# Mutating an antibody Fv against a bacterial RidA family protein

The target is a bacterial RidA family protein: MQSGAVYSDQAPAAVGPYSQARWAGDFLFVSGQIGLEPAKGQLVNGGVQFQAIQAMRNLAAILQAAGLGWTQVVKVTIFLANMVDFAVVNQAYASFFEEGAALPARVCVAVAGLPKGALVEIEAVACKG

The starting Fv, with heavy and light chains each numbered sequentially: VH: QVQLQESGPGLVKPSETLSLTCTVSGFSVSKYNHHWVRQAPGKGLEWLGVIRVFGITDYNTPFTSRLTISVDTSKNQFSLKLSSVTAADTAVYYCARRQWNAKPHWGQGTLVTVSS VL: EIVLTQSPDFQSVTPKEKVTITCRASQSVRTYLHWYQQKPDQSPKLLIKHANQLSSGIPSRFSGSGSGTDFTLTINSLEAEDAATYYCQQTTDMLRTFGQGTKLEIK

In silico complex, binder last:
Amino acid sequence: MQSGAVYSDQAPAAVGPYSQARWAGDFLFVSGQIGLEPAKGQLVNGGVQFQAIQAMRNLAAILQAAGLGWTQVVKVTIFLANMVDFAVVNQAYASFFEEGAALPARVCVAVAGLPKGALVEIEAVACKG
Amino acid sequence: QVQLQESGPGLVKPSETLSLTCTVSGFSVSKYNHHWVRQAPGKGLEWLGVIRVFGITDYNTPFTSRLTISVDTSKNQFSLKLSSVTAADTAVYYCARRQWNAKPHWGQGTLVTVSS
Amino acid sequence: EIVLTQSPDFQSVTPKEKVTITCRASQSVRTYLHWYQQKPDQSPKLLIKHANQLSSGIPSRFSGSGSGTDFTLTINSLEAEDAATYYCQQTTDMLRTFGQGTKLEIK
């Protein structure tokens, strides 16, 4: 395995010219995740809140494959298909952090479109430290 | 004031389903992560699982086939069902609330004995 | 799964003694290790969060140290009410694990 690439079979496989995550020094750069169910590669049913949960689960699986967890995540970017979904996506996102966590820096923006018609995409940068 | 209270039968027969409810007050059950933890007599604490917002659950590996955690927002409650119990499932069962911006809170615990 | 191993399993102690309990993780949990106290017939109580941060309302005789895989809970000048079982817990991932516990009894 290449020393910089990270792979998890508990997250959707990369189906193009990208890695699920790559190390650069102490930083792990995690590819953006949409709400795909890992085995089927289809967006989960139920709307944006369930897509957000699944995107976070996909990120967690990739972090775990690198020996990391949410406590090492230093930056998160949230891409929304529509800003009206901010509050519900934020609620899903927040459910992955516990008391006393050092929370990541974050940006959330609306975009013209997301892969496979997804309603939300989330990317992360983590730091081993 | 934040409170959590476990309730349910204290005695369950082997092979049956253990069913417990945690009634919460001082906050909305739908806005926090809710955990079940148990402790067999004379043993340590064992995390069972969590239910997050929107009813999404994560279970400890040994329990994935037997455990269901659910929420009833209308009653401000969340519940545990553990199927096919044996004497090894005898324990004090605790419910707990955990959140990124809040102190953890635990219920008092309720003893469930699995016996014929 | 991250396994936490505490030492000792049991210790009989005299009031005013200094008590040290250790917790070893099977892989690094960095500083995301917490200590709980459980008195008989009571629910667990958070003592120390993030390896070394005293939870509110906990006496200053309790302290924690360590990072990575090796952690220590220290009770300076033990009090009789400190007779309890102590657990470490890690929270570096979605799965949580506890140590097996260390029981302190008063001689």
């Amino acid at each position: 395995m290449q020393s910089g690439a990270v792979y998890s079979d508990q997250a959707p496989a990369a189906v193009g010219p990208y890695s699920q995550a790559r190390w650069a020094g102490d930083f792990l750069f995690v590819s953006g995740q949409i709400g795909l169910e890992p085995a089927k590669g289809q967006l989960v049913n139920g709307g944006v809140q369930f897509q957000a949960i699944q995107a976070m689960r996909n990120l967690a699986a990739i972090l775990q494959a690198a020996g990391l967890g949410w406590t090492q995540v230093v930056k998160v970017t949230i891409f929304l298909a529509n800003m009206v979904d901010f509050a519900v996506v934020n609620q899903a996102y927040a459910s992955f952090f516990e008391e006393g966590a050092a929370l990541p820096a974050r940006v959330c923006v609306a975009v013209a479109g997301l892969p496979k018609g997804a309603l939300v995409e989330i990317e992360a940068v983590a730091c081993k430290g | 004031q934040v409170q959590l209270q476990e309730s349910g039968p204290g005695l369950v027969k082997p092979s049956e389903t253990l069913s417990l409810t945690c009634t919460v007050s001082g906050f909305s059950v739908s806005k926090y992560n809710h955990h079940w933890v148990r402790q067999a007599p004379g043993k340590g604490l064992e995390w069972l699982g969590v239910i997050r917002v929107f009813g999404i659950t994560d279970y400890n590996t040994p329990f994935t086939s037997r455990l269901t955690i659910s929420v009833d927002t209308s009653k401000n409650q969340f519940s545990l069902k553990l199927s096919s119990v044996t004497a090894a499932d005898t324990a004090v069962y605790y419910c707990a609330r955990r959140q990124w911006n809040a102190k953890p809170h635990w219920g008092q615990g309720t003893l469930v004995t699995v016996s014929s | 799964e991250i396994v936490l191993t505490q030492s000792p399993d049991f210790q009989s102690v005299t009031p005013k003694e200094k008590v040290t309990i250790t917790c070893r993780a099977s892989q690094s949990v960095r500083t995301y290790l917490h200590w709980y106290q459980q008195k008989p017939d009571q629910s667990p109580k958070l003592l120390i969060k993030h390896a070394n941060q005293l939870s509110s309302g906990i006496p200053s005789r309790f302290s924690g140290s360590g990072s990575g895989t090796d952690f220590t809970l220290t009770i300076n000048s033990l009090e009789a009410e400190d007779a309890a079982t102590y657990y470490c817990q890690q929270t570096t991932d979605m799965l949580r694990t506890f140590g097996q516990g260390t029981k302190l009894e008063i001689k």

All structures and binding outcomes here are computed predictions, and nothing has been measured at the bench.

## The heavy chain's CDR-H2 and CDR-H3

The first mutant, heavy F54I in CDR-H2, comes out behind the starting design in the prediction. Heavy Phe54 lies against a helical patch of the target made of Gln49, Phe50, Ile53, Val88, Gln91 and Ala92. With isoleucine, the modelled complex is too uncertain to read contacts from. Isoleucine is also hydrophobic, but it is smaller and branches next to the backbone, so it probably cannot span this patch as a flat ring does. The starting design remains the baseline.

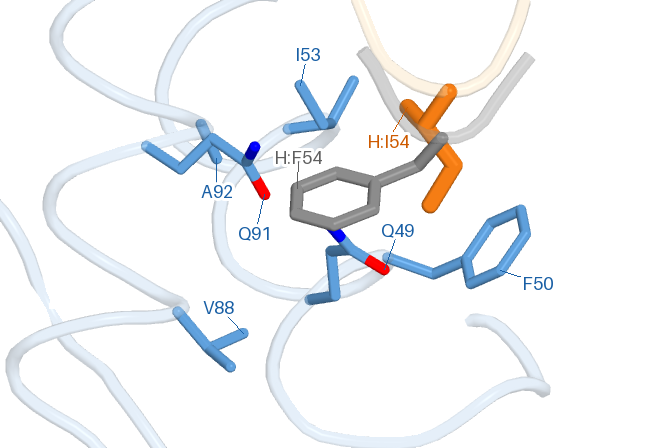
Heavy F54I, with the old side chain in gray, the new one in orange, and target Gln49, Phe50, Ile53, Val88, Gln91 and Ala92 in blue. The close-ups each come from a single predicted structure, whose polar contacts are dashed; the text counts only contacts that most of the models share.

Heavy W100Y, in CDR-H3, leaves computed binding about level. Tryptophan and tyrosine both rest against target Ala94, Phe97, Glu98 and Leu103. The backbone hydrogen bond with target Phe97 survives, while the one with Gly100 is lost. A smaller aromatic seems able to cover much the same surface, but it offers no gain, so heavy Trp100 stays.

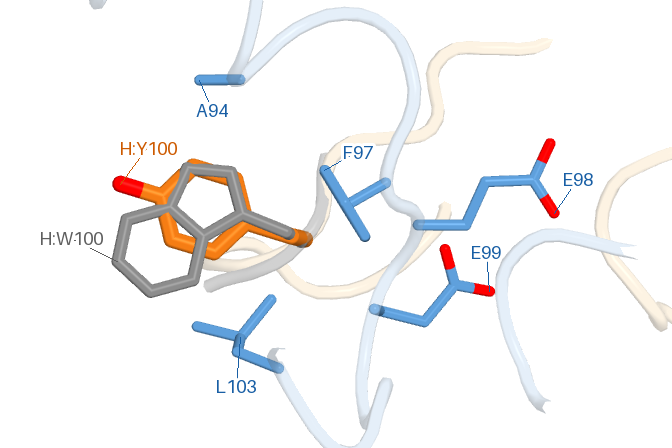
Heavy W100Y beside target Ala94, Phe97, Glu98, Glu99 and Leu103.

With heavy T57A in CDR-H2, computed binding goes up, and this mutant becomes the baseline. The position hydrogen-bonds to target Arg57 through its backbone both before and after. Such a bond does not require threonine's side chain, which suggests why alanine is tolerated, though the contacts do not explain the gain.

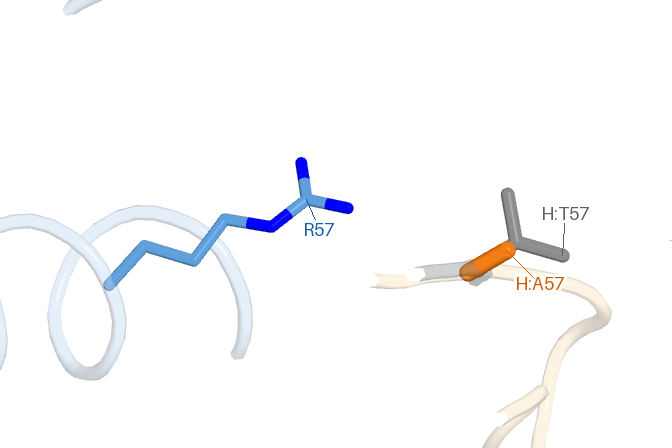
Heavy T57A next to target Arg57.

## Arginines in CDR-L1 and CDR-H2

Light R30S, in CDR-L1, comes out roughly even with the baseline in the prediction and is not kept. Light Arg30 hydrogen-bonds to the backbone of target Thr71 and leans on Gln72, whereas the short serine only grazes Gln72. Meanwhile, light Tyr32 picks up a hydrogen bond to the same Thr71 backbone, which may offset the loss.

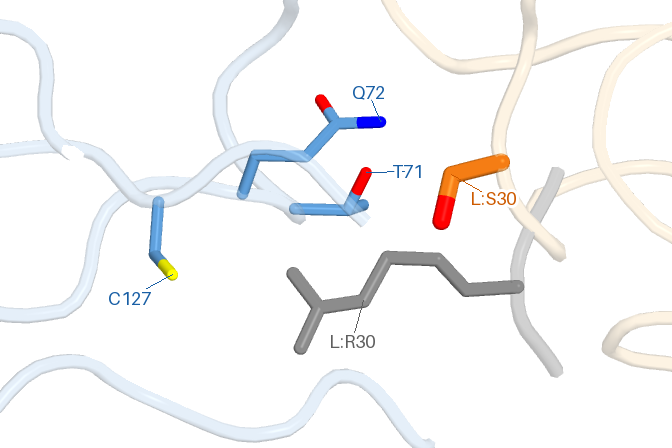
Light R30S with target Thr71, Gln72 and Cys127.

Computed binding goes down sharply for heavy R52F in CDR-H2, so the arginine stays. Heavy Arg52 donates a hydrogen bond to the backbone of target Ser95 and lies along Ser95 and Phe96. The mutant yields no reliable arrangement of the complex. Phenylalanine offers packing surface but has neither a side-chain donor nor arginine's flexibility, and either lack could account for the drop.

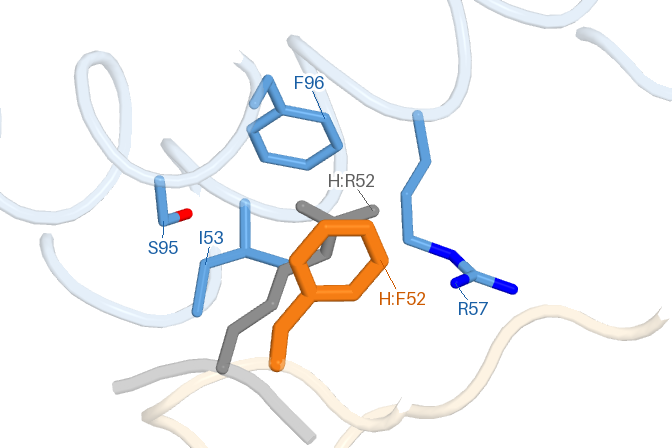
Heavy R52F among target Ile53, Arg57, Ser95 and Phe96.

## The light chain at target Thr71 and Gln72

Light T92Q, in CDR-L3, comes out ahead in the prediction and joins the baseline. Light Thr92 uses its backbone to hydrogen-bond with target Trp70 and Thr71. Glutamine instead bonds to target Thr71 and Gln72 through its side chain, and it also rests against Gln72. Its longer reach and terminal amide, which can both donate and accept, plausibly suit this polar spot. Neighbors may contribute too: light Arg30 gains a hydrogen bond and packing with target Thr71, and light Met94 now meets target Leu63.

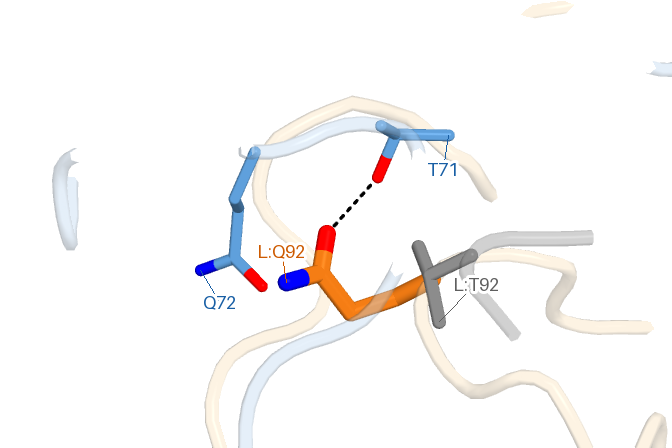
Light T92Q facing target Thr71 and Gln72.

Light Y32S, in CDR-L1, sends computed binding up and is carried forward. The tyrosine ring sits on target Thr71, which serine hardly reaches in this model, so the change looks like a loss locally. Further out, light Arg30 gains a hydrogen bond to the backbone of target Lys128, light Lys49 settles against target Glu99, and light His50 bonds to the backbone of target Ala101.

In exchange, heavy Arg98 loses its salt bridge to target Glu99, heavy Trp100 comes off target Glu98, and light Arg30 releases the backbone of target Thr71. Removing the bulky ring may let the Fv seat itself differently, but no single contact can take the credit.

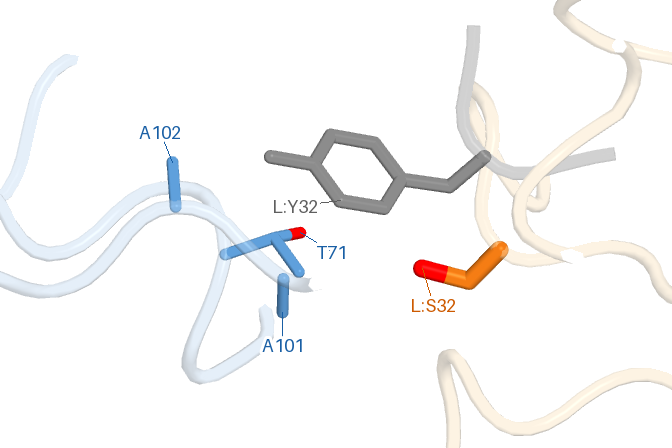
Light Y32S near target Thr71, Ala101 and Ala102.

Light Q92S falls behind in the prediction, and the baseline keeps its glutamine. At this stage light Gln92 hydrogen-bonds to target Gln72, while serine only brushes target Gly69, Trp70, Thr71 and Gln72. Both threonine and serine fare worse than glutamine here, which suggests that a polar side chain also needs enough length to reach its partner.

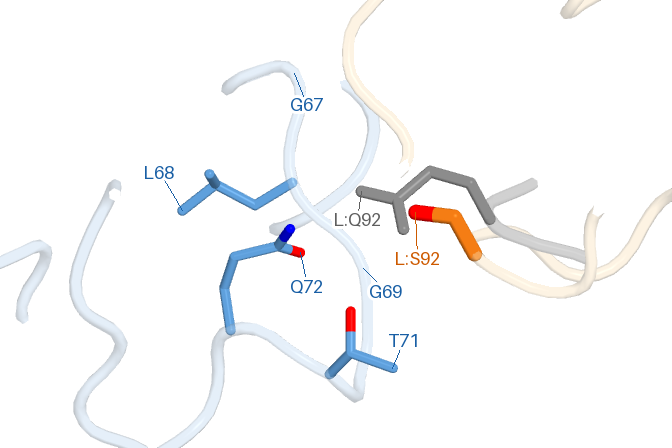
Light Q92S with target Gly67, Leu68, Gly69, Thr71 and Gln72.

## CDR-H2, CDR-L1 and CDR-H1 against the target helices

For heavy I56W in CDR-H2, computed binding goes down, so isoleucine is retained. Heavy Ile56 nestles against target Phe50 and Ile53. Tryptophan keeps those partners and adds target Arg57, and heavy Phe54 regains contact with target Phe50. The contacts alone do not explain the decline. The large indole may fit awkwardly where a compact hydrophobic group already covers the surface.

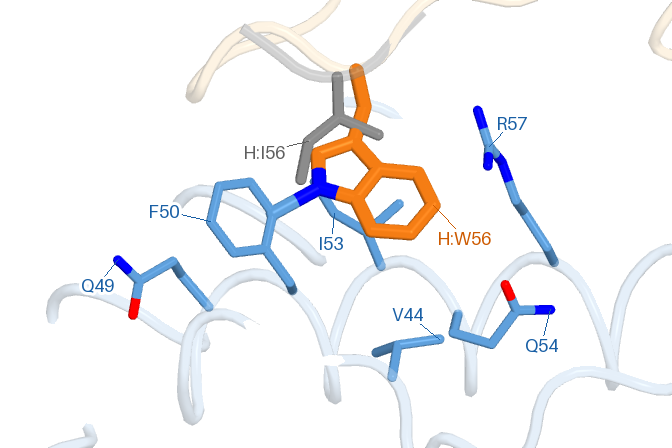
Heavy I56W beside target Gln49, Phe50, Ile53, Gln54 and Arg57.

Light R30S, tried on the present baseline, comes out ahead in the prediction and is adopted. Serine gives up arginine's hydrogen bond to the backbone of target Lys128 but stays against Gln72, and light Gln92 gains packing with target Gly69. The same mutation is neutral before light T92Q and Y32S are in place. One or both of these apparently change what position 30 has to do, so a neutral mutation can be worth retesting once its neighbors have changed.

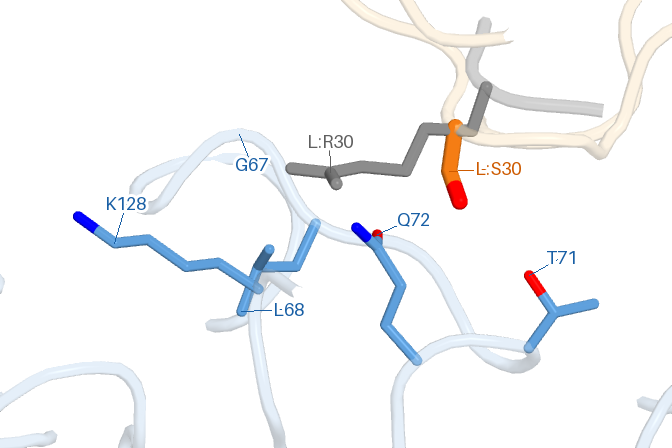
Light R30S with target Gly67, Leu68, Thr71, Gln72 and Lys128.

Heavy N33H, in CDR-H1, brings computed binding down and is set aside. Heavy Asn33 touches target Ser95 and hydrogen-bonds to its backbone. Histidine keeps the touch but loses the bond, and a new contact between heavy Arg52 and target Ile53 does not make up the difference. The imidazole ring probably cannot place a donor where the asparagine amide does.

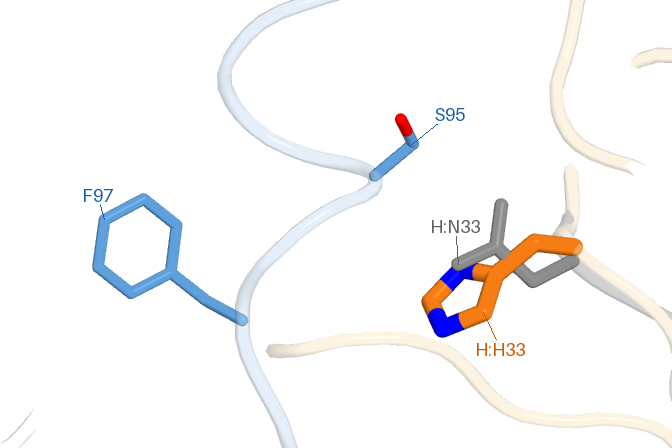
Heavy N33H next to target Ser95 and Phe97.

## Around the target loop at Glu98 and Glu99

The framework mutation light K49V makes little difference to computed binding, and the baseline is unchanged. Light Lys49 lies against target Glu99 and forms a salt bridge with it, whereas valine only skims Glu99 and Gly100. Heavy Trp100 and Pro104 pick up packing with target Glu98 and Glu99, respectively. These contacts may compensate, or the salt bridge may be worth little to begin with, as is common when water competes for the charges.

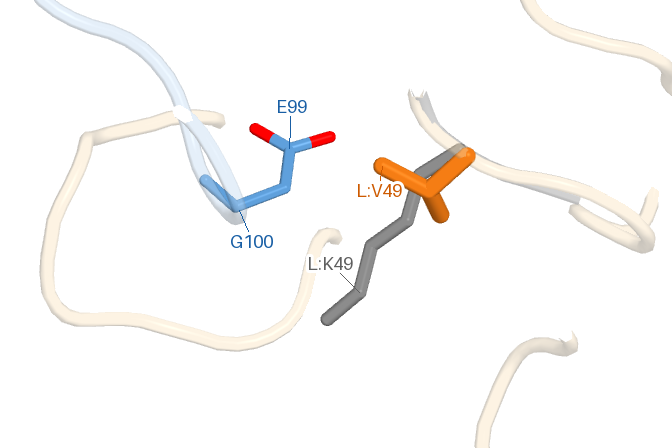
Light K49V by target Glu99 and Gly100.

Heavy R98T, in CDR-H3, moves ahead in the prediction and becomes the baseline. Heavy Arg98 forms a salt bridge with target Glu98, while threonine has no consistent contact with the target, so the contacts give no direct reason for the gain. However, light Arg96 pairs with target Glu98 in the resulting design. Another arginine at the same carboxylate might cost more in crowding and desolvation than it returns.

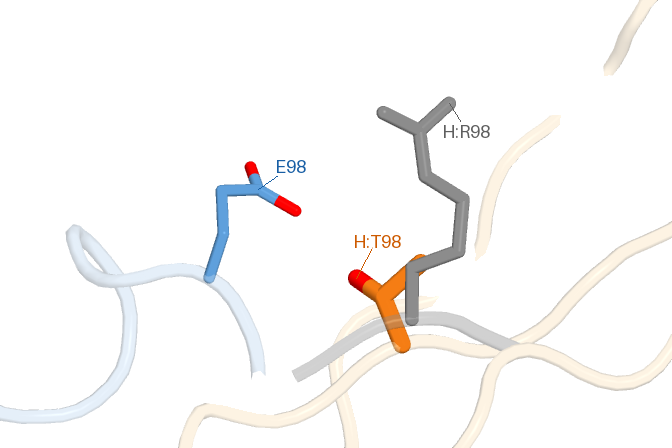
Heavy R98T and target Glu98.

Next door in CDR-H3, computed binding holds about steady with heavy Q99G, which is not taken up. Heavy Gln99 makes a backbone-to-backbone hydrogen bond with target Glu99, and glycine makes it too. Heavy Trp100 also recovers its backbone bond with target Phe97. Since removing the whole side chain changes so little, that side chain probably contributes little.

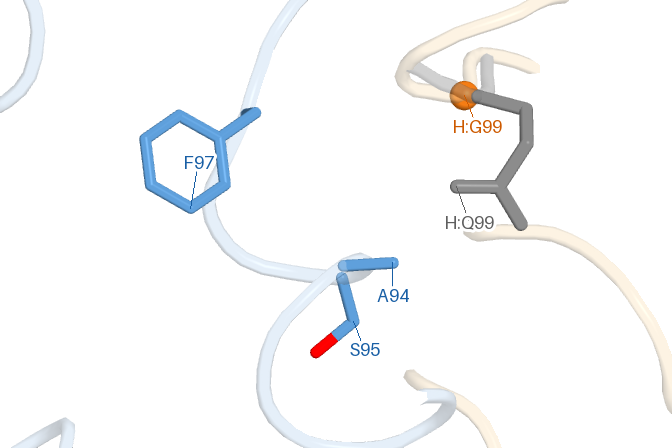
Heavy Q99G near target Ala94, Ser95 and Phe97.

Heavy Q99R roughly ties with the baseline in the prediction, so glutamine stays. The backbone bond to target Glu99 drops out, and arginine has only glancing contact with target Phe97 and Glu99. Adding a positive charge near an acidic loop produces no salt bridge here, perhaps because the side chain is not aimed at the carboxylates.

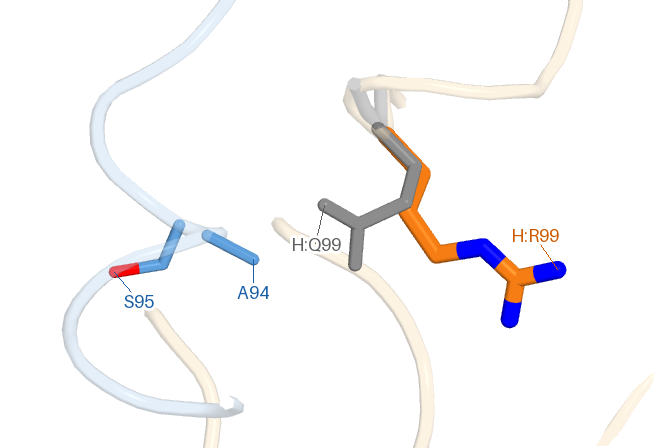
Heavy Q99R with target Ala94 and Ser95.

With heavy Q99N, computed binding is essentially unchanged, and the mutation is left out. Asparagine preserves the backbone bond with target Glu99, and light Gln92 gains a hydrogen bond to the backbone of target Gly67. Glycine, arginine and asparagine all perform about as glutamine does, so the position appears tolerant of both size and charge.

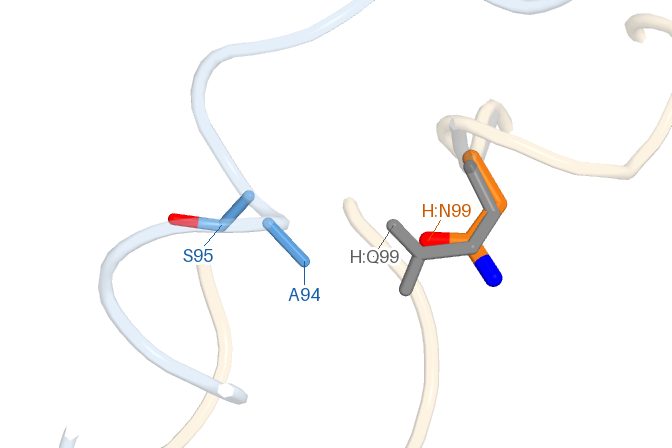
Heavy Q99N beside target Ala94 and Ser95.

## CDR-H1 at target Ser95

Heavy N33S comes out far behind in the prediction, and asparagine is retained. Serine loses the hydrogen bond to the backbone of target Ser95 and scarcely contacts that residue at all. Light Gln53 also loses its bond to the backbone of target Gly100. Gains elsewhere do not rescue the mutant: heavy Arg52 meets target Ile53, heavy Trp100 bonds with target Phe97, and heavy Pro104 rests on target Glu99.

Histidine at this position loses the bond, while serine loses the packing as well and suffers the larger drop. That pattern suggests that both the amide and the size of asparagine matter.

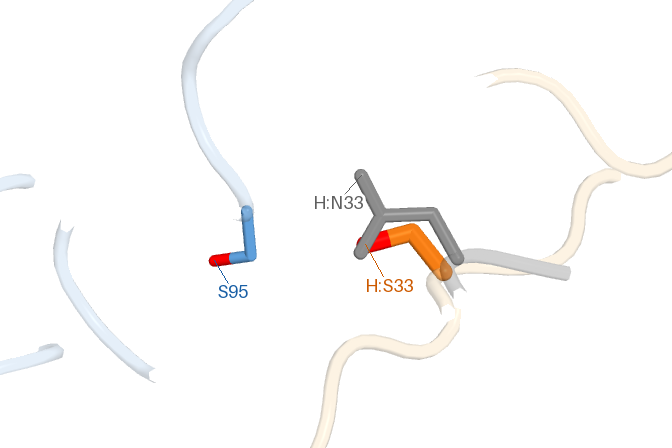
Heavy N33S facing target Ser95.

## The interface as a whole

The best design carries heavy T57A and R98T together with light R30S, Y32S and T92Q. It comes out far ahead of the start in the prediction, and its interface is modelled with confidence.

Its sequence is: VH: QVQLQESGPGLVKPSETLSLTCTVSGFSVSKYNHHWVRQAPGKGLEWLGVIRVFGIADYNTPFTSRLTISVDTSKNQFSLKLSSVTAADTAVYYCARTQWNAKPHWGQGTLVTVSS VL: EIVLTQSPDFQSVTPKEKVTITCRASQSVSTSLHWYQQKPDQSPKLLIKHANQLSSGIPSRFSGSGSGTDFTLTINSLEAEDAATYYCQQTQDMLRTFGQGTKLEIK

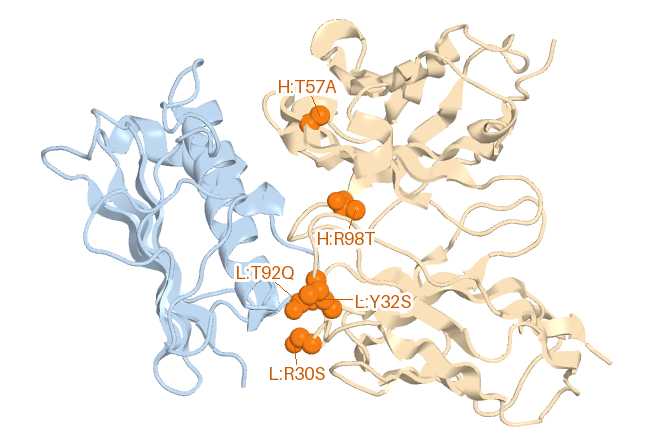
The final complex, with the target in pale blue, the binder in pale orange, and side chains that differ from the start as orange spheres.

On the heavy chain, the predictions favor well-placed hydrogen bond donors for the backbone of target Ser95, supplied by heavy Asn33 and Arg52. The adjoining helical surface suits an aromatic ring at heavy 54 and a compact hydrophobic side chain at heavy 56. An aromatic at heavy 100 covers target Ala94, Phe97 and Leu103, with tryptophan and tyrosine about equal. Heavy 57 and 99 make contact through their backbones: alanine is preferred to threonine at 57, and 99 accepts every replacement tried.

On the light chain, the predictions favor a glutamine at 92 that reaches target Gln72 and, in that setting, small serines at 30 and 32. The final model also keeps salt bridges from light Arg96 to target Glu98 and from heavy Asp58 to target Arg57, although no mutant tests them. Other charge pairs look dispensable, since valine matches lysine at light 49 and threonine does better than arginine at heavy 98.

The changes to avoid, as far as computed binding goes, are disturbing the donors at heavy 33 and 52, trading the ring at heavy 54 for a branched aliphatic, enlarging heavy 56 to tryptophan, and shortening light 92.